# Mutating a nanobody against a DUF4174 protein

The starting design is a 120-residue nanobody (VHH) set against a DUF4174 domain-containing protein from Gammaproteobacteria. Every structure and binding effect here is computed, and none is measured.

Target: MRKFLLASLFSTLIGAGSAGAATLDDLQWDYRVIAVFTPTDTAGEQAAGELSNTVGIAGRDIAWFVASPDAMHSNLSQPIERSSITALHDTGGFQAVLVGKDGGVKARQSESLDIKAFFDEIDSMPMRQQEMQQQ

Starting nanobody: EVQLVESGGGLVQAGGSLRLSCAASGFDVSKYSTYWYRQAPGKEREWVAAISTKGNTKYADSVKGRFTISRDNSKNTVYLQMNSLKPEDTAVYYCNVDISEDPTRARDYWGQGTQVTVSS

Computed backbone of the complex, before any changes:
């Protein structure tokens, strides 16, 4: 399987070269974040596949990351420092975390990824409601 | 009970200044982001400014450089300093906070608003 080629397809094109790697703080006010932490690489690949196949991610300005023991998957081509993402993980097992555009954690899921529940959370926010009115 | 109370609105000449206050009770204002919105008659509500838990601020382009949001944690209060006011700043100004991690509370809270009127 050439799944490592899929990881290299996430290689950077964007690019203000900077001395340090970008962090989640660099996404503030531009993106909402969904971060998923899985105990196995296989579960990580499943979660990344689910996120990749979900309509509505781009329309909500979501950057997503799936961190498993040996891999990181994302819809962003710009590399984000793993430690800034894993700082969101406050348990020893599976967790999914929703971060608002203001950088605040808005919701956590402890058993499985439910993307629709995160969308419902986002769509209830006043800033998101204003965005939808302007579309 | 969570409450937000705006004050400091009024009538002011163009070019003048006002400072709005958003006094919070029932929660610690430093633990959540606070937003200012405004609504002019016949228009949609629009975002004006925000301050995050870390103190990072963001402004709508229409007010950038003229308005400053700040927080005083000891008074549990968020402020909006409005300088160089223009007639187009005339609106009701609302503060808003999102307390989404507590399922026993409403997702977001709004104050009742304070009227700002800028005369030409």

Numbering runs sequentially along each chain. The nanobody's CDR1 meets target Asp102, CDR2 lies against target Asp25, Gln28 and Trp29, and CDR3 reaches target Lys106 and Glu121. Framework aromatics cover target Pro126 and Met127. All mutations are in the nanobody, and each mutant is compared with the baseline, the best design so far.

## Ser52Phe/Arg107Phe

Q: Does Ser52Phe/Arg107Phe retain, exceed or fall short of the baseline's binding?

A: It is predicted to fall far short, with no reliable pose. Arg107 in CDR3 forms a salt bridge with target Glu121 and a hydrogen bond to Ser124, which phenylalanine cannot do. Ser52 only grazes target Gln28 and Asp102, but a ring there may cause crowding.

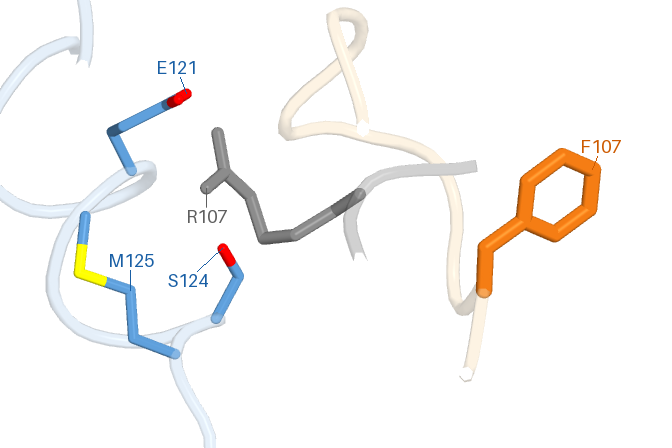
Arg107Phe overlaid on the baseline pose near target Glu121, Ser124 and Met125, with the old side chain gray, the new one orange and target residues blue. Throughout, dashed lines are the polar contacts of just the one model drawn; the text goes by what most predictions agree on, which may be fewer bonds.

## Thr53Phe/Asn56Ser

Q: Hypothetically, would Thr53Phe/Asn56Ser make binding worse or better?

A: Better, by prediction. In CDR2, Thr53 has no steady contact, whereas Phe53 packs against target Gly103 and Gly104, whose lack of side chains plausibly leaves room for a ring. Ser56 keeps the hydrogen bond to target Gln28 and adds one to Trp29. Although Tyr35 loses its bond to target Asp102, this mutant becomes the baseline.

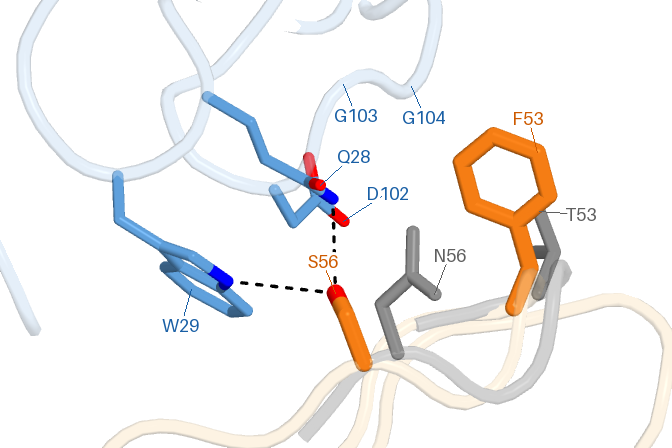
Thr53Phe/Asn56Ser beside target Gln28, Trp29, Asp102, Gly103 and Gly104.

## Phe53His/Lys58Phe

Q: Tighter or looser binding after Phe53His/Lys58Phe?

A: Much looser in the model, which finds no convincing pose. Histidine puts a more polar ring by the target glycines, while phenylalanine replaces a flexible CDR2 lysine resting on target Trp29. Either could be responsible.

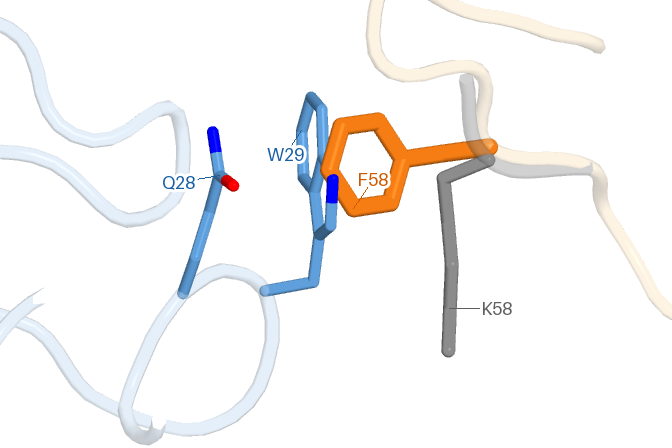
Lys58Phe overlaid on the baseline pose near target Gln28 and Trp29.

## Tyr35Ser/Lys58Tyr

Q: Would you expect Tyr35Ser/Lys58Tyr to help the nanobody engage the target?

A: No, it is expected to hinder engagement badly, leaving the pose uncertain. Serine removes the CDR1 ring that covers target Met127, and another rigid aromatic may fit target Trp29 less well than Lys58 does.

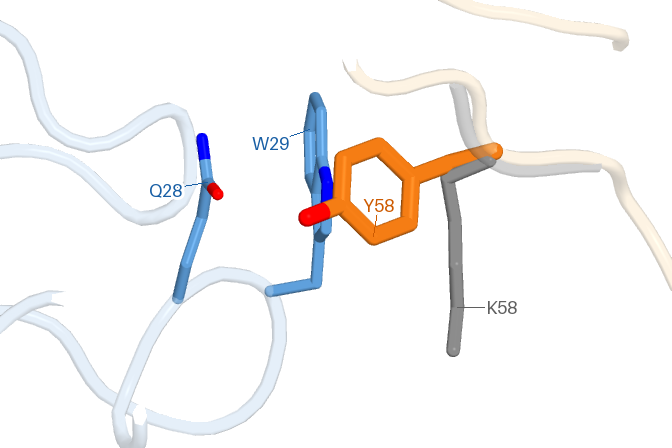
Lys58Tyr overlaid on the baseline pose near target Gln28 and Trp29.

## Lys54Asp/Asn96Gly

Q: Would Lys54Asp/Asn96Gly bind less well than the baseline?

A: Yes, far less well by prediction, with no settled pose. Lys54 in CDR2 pairs with target Asp25, so aspartate likely turns attraction into repulsion. Asn96 merely brushes target Pro126, but glycine could loosen the base of CDR3.

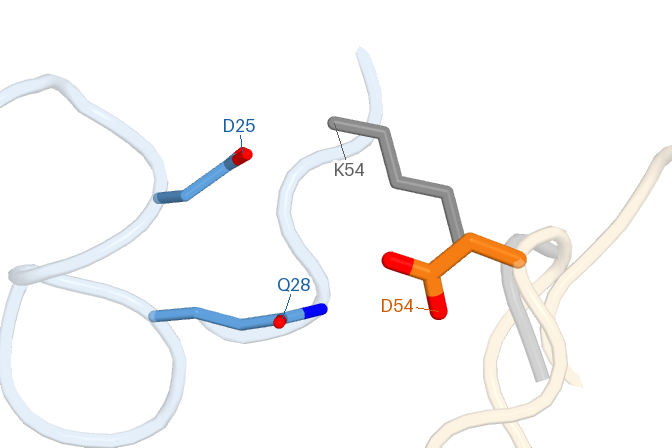
Lys54Asp overlaid on the baseline pose near target Asp25 and Gln28.

## Ser33Leu/Ser56Asn/Asp98Thr

Q: Does Ser33Leu/Ser56Asn/Asp98Thr bind more tightly than the baseline?

A: No, computed binding is far weaker and the pose unreliable. Leucine adds bulk in CDR1 where Ser33 hydrogen-bonds to target Asp102, and threonine cannot keep Asp98's salt bridge to target Lys106. Asn56 restores a starting residue that bonded only to target Gln28.

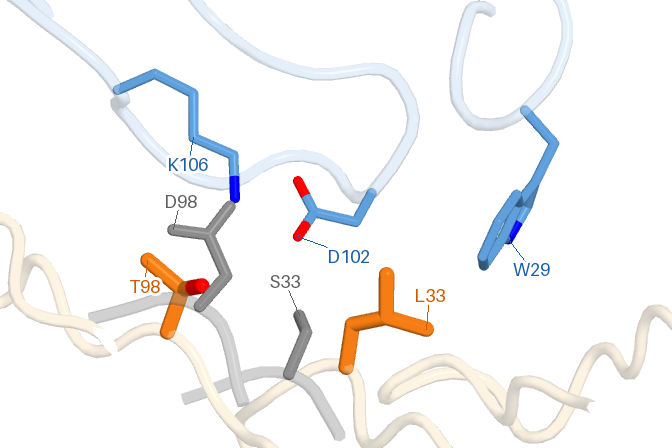
Ser33Leu and Asp98Thr beside target Trp29, Asp102 and Lys106.

## Ser33Val/Ser56Asp

Q: Does Ser33Val/Ser56Asp retain, exceed or fall short of baseline binding?

A: It falls far short in the prediction, without a trustworthy pose. Branched valine may crowd target Asp102, and aspartate brings a charge to the spot where Ser56 bonds with target Gln28 and Trp29.

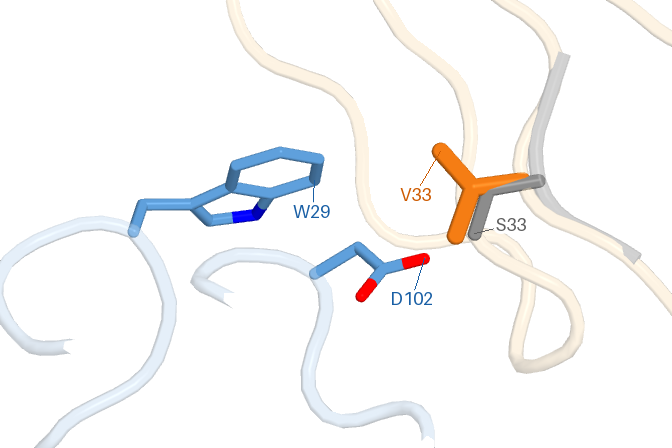
Ser33Val overlaid on the baseline pose near target Trp29 and Asp102.

## Phe53Leu/Ser100Asp

Q: Would Phe53Leu/Ser100Asp make the nanobody a worse binder or a better one?

A: Worse, as modelled. Leu53 loses the packing on the target glycines, suggesting that hydrophobicity alone is insufficient. In CDR3, Asp100 loses serine's contact with target Lys106 despite its complementary charge. Nearby Glu101 also lets go of target Val105 and Arg108, though Tyr35 regains its bond to target Asp102.

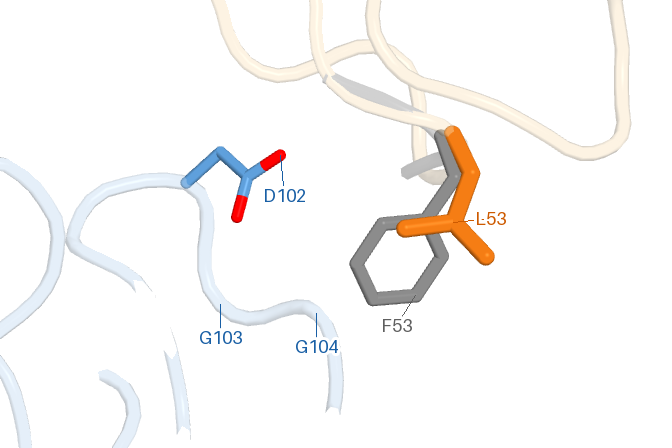
Phe53Leu beside target Asp102, Gly103 and Gly104.

## Phe53Tyr/Lys54Tyr

Q: Tighter or looser with Phe53Tyr/Lys54Tyr?

A: Far looser, the prediction says. Tyr53 trades glycine packing for a hydrogen bond to the target's Gly103 backbone. Tyr54 bonds to and packs against target Gln28 but gives up the Asp25 salt bridge. The new bonds apparently fail to repay the losses.

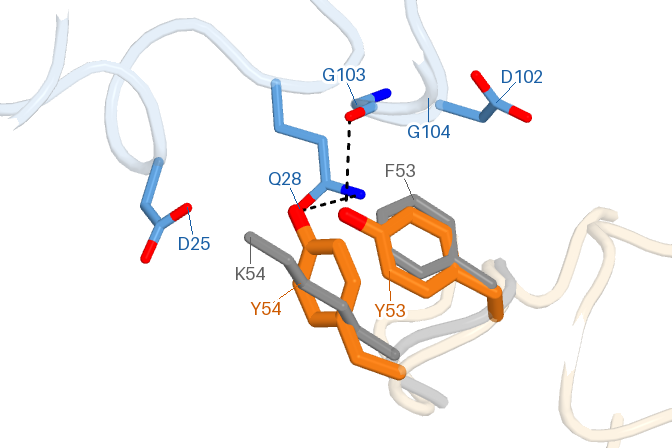
Phe53Tyr/Lys54Tyr beside target Asp25, Gln28, Asp102, Gly103 and Gly104.

## Tyr35Lys/Arg107Ile

Q: Should Tyr35Lys/Arg107Ile help engagement?

A: No, it is predicted to hinder it severely, and no clear pose emerges. Lysine puts a charge where a ring covers hydrophobic target Met127, and isoleucine cannot form the salt bridge to target Glu121.

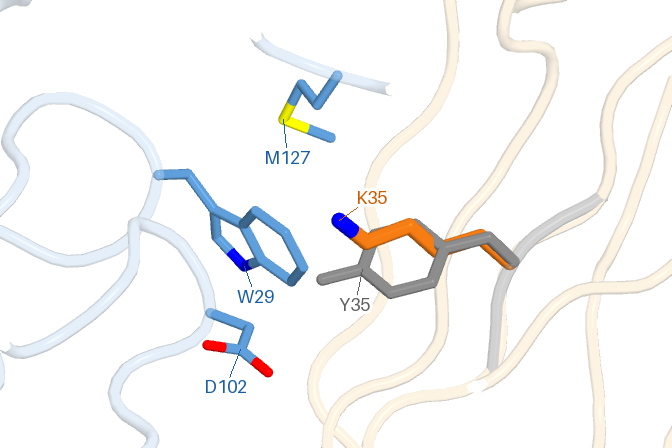
Tyr35Lys overlaid on the baseline pose near target Trp29, Asp102 and Met127.

## Ser33His/Asn96Met

Q: Would Ser33His/Asn96Met bind less well than the baseline?

A: Yes, much less well in the computation, with the pose unresolved. Histidine may be too large beside target Asp102. Asn96's faint contact with target Pro126 says little about methionine's share.

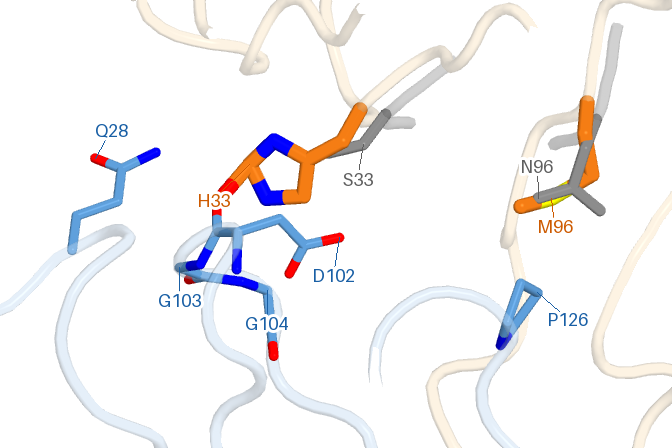
Ser33His/Asn96Met beside target Gln28, Asp102, Gly103, Gly104 and Pro126.

## Ser33Ala/Ser52Asn

Q: Does Ser33Ala/Ser52Asn bind the target more tightly?

A: Yes, it is predicted to bind more tightly. Ala33 loses serine's hydrogen bond but still packs against target Asp102, and Tyr35 bonds to that residue again. In CDR2, Asn52 keeps serine's packing on target Trp29 and adds hydrogen bonds to Gln28 and the Asp102 backbone. Bridging these two target loops plausibly helps, though neither mutation is tested alone. This becomes the baseline.

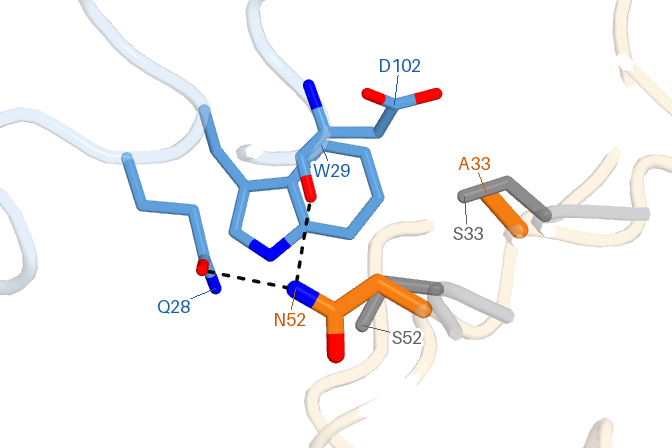
Ser33Ala/Ser52Asn beside target Gln28, Trp29 and Asp102.

## Thr104Ser/Arg105Asn

Q: Does Thr104Ser/Arg105Asn retain, exceed or fall short of baseline binding?

A: It roughly retains it, by prediction. Both original CDR3 residues only skim target Glu121, and neither replacement makes steady contact, so little seems at stake. The baseline stays.

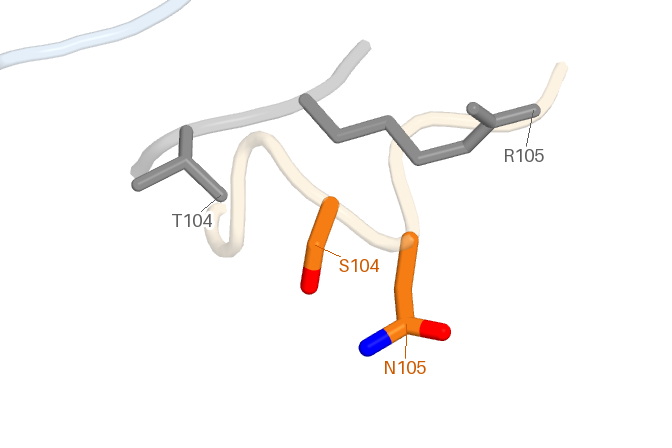
Thr104Ser/Arg105Asn with the old binder overlaid on the new pose, and no target residue close enough to draw.

## Ala33Met/Ala106His

Q: Hypothetically, is binding worse or better with Ala33Met/Ala106His?

A: Far worse in the model, with no dependable pose. Ala33 sits against target Asp102, and the backbone of Ala106 in CDR3 bonds to target Glu121. Larger side chains could disrupt either close approach.

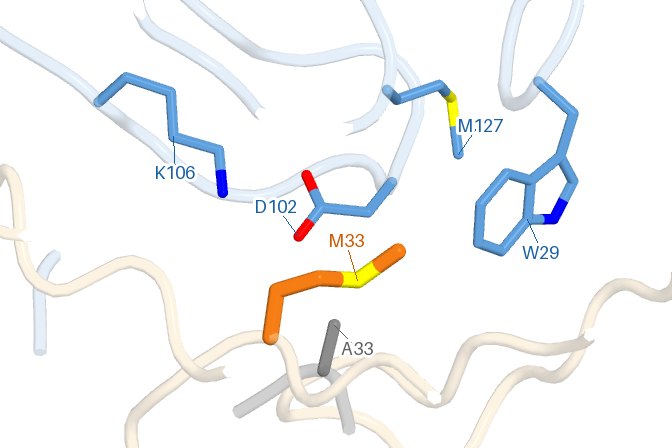
Ala33Met beside target Trp29, Asp102, Lys106 and Met127.

## Tyr35Arg/Arg105Gln

Q: Tighter or looser after Tyr35Arg/Arg105Gln?

A: Predicted binding is much looser, and the pose is uncertain. Tyr35 both bonds to target Asp102 and packs on Met127, a double role that arginine may not fill. Arg105 hardly reaches the target and has tolerated replacement, making position 35 the likelier cause.

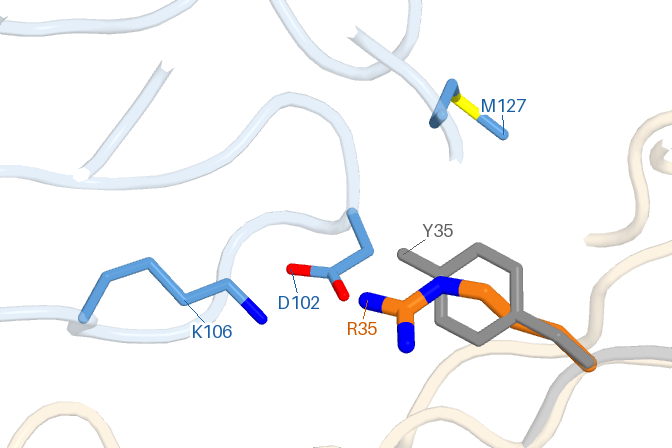
Tyr35Arg overlaid on the baseline pose near target Asp102, Lys106 and Met127.

## Phe53His/Ser56Leu

Q: Would you expect Phe53His/Ser56Leu to help engagement?

A: No, it is expected to hinder it. His53 still packs against target Gly103. Leu56 packs on target Trp29 and bonds to it through its backbone, but loses the Gln28 hydrogen bond, which may account for part of the decline.

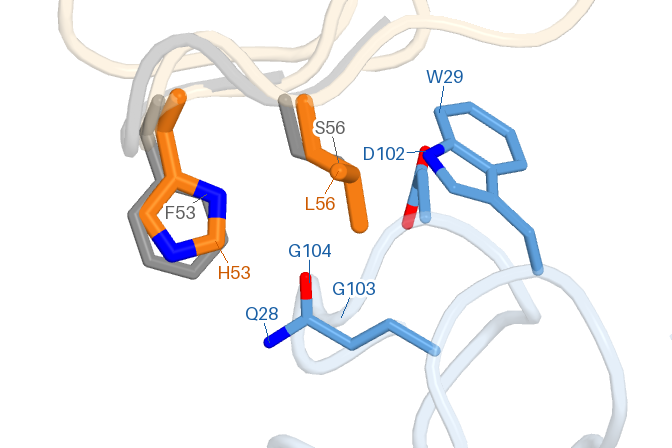
Phe53His/Ser56Leu beside target Gln28, Trp29, Asp102, Gly103 and Gly104.

## Asp98Glu/Pro103Gly/Arg105Asn

Q: Would Asp98Glu/Pro103Gly/Arg105Asn bind less well than the baseline?

A: No, it is predicted to bind better. Glu98 keeps the salt bridge to target Lys106 and remains near the like charge of Asp102. The nanobody's Gly103, like the proline before it, makes only glancing contact, but Asn105 now hydrogen-bonds to and packs against target Glu121. Arg105Asn brought no gain alongside Thr104Ser, so a more flexible CDR3 or the longer Glu98 may help position it. All three mutations are kept.

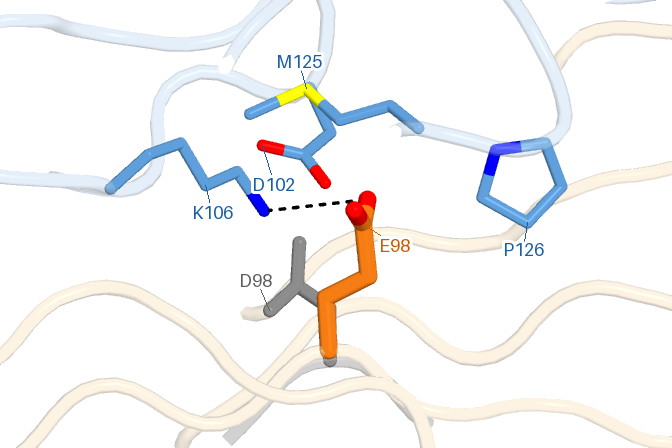
Asp98Glu beside target Asp102, Lys106, Met125 and Pro126.

## The resulting design

The best design carries Ser33Ala/Ser52Asn/Thr53Phe/Asn56Ser/Asp98Glu/Pro103Gly/Arg105Asn. Its predicted binding is far better than the starting design's, and its interface is modelled with confidence.

Final nanobody: EVQLVESGGGLVQAGGSLRLSCAASGFDVSKYATYWYRQAPGKEREWVAAINFKGSTKYADSVKGRFTISRDNSKNTVYLQMNSLKPEDTAVYYCNVEISEDGTNARDYWGQGTQVTVSS

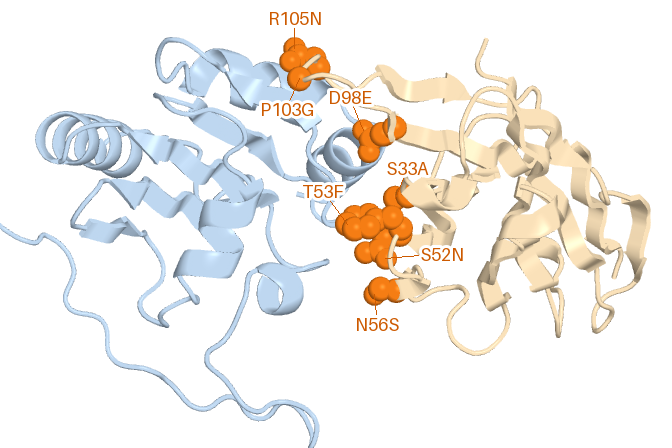
The final complex, with the target pale blue, the binder pale orange and side chains that differ from the start as orange spheres.

## What this target wants

Every mutant combines changes, so preferences at single positions are inferences. Around target Gln28, Trp29 and Asp102, the predictions favor a small residue at nanobody position 33, tyrosine at 35, and compact hydrogen-bonding side chains, Asn52 and Ser56. They also favor Phe53 against target Gly103 and Lys58 along target Trp29.

The preferred charge pairs are Lys54 with target Asp25 and an acid at 98 with target Lys106. Target Glu121 is met by Asn105 and the Ala106 backbone. The nanobody's framework Tyr37, Trp47 and Trp110, never varied, cover target Pro126 and Met127.

The predictions argue against anything larger than alanine or serine at 33, replacing Tyr35, removing the charge at 54, aromatics at 58 and hydrophobic residues at 107.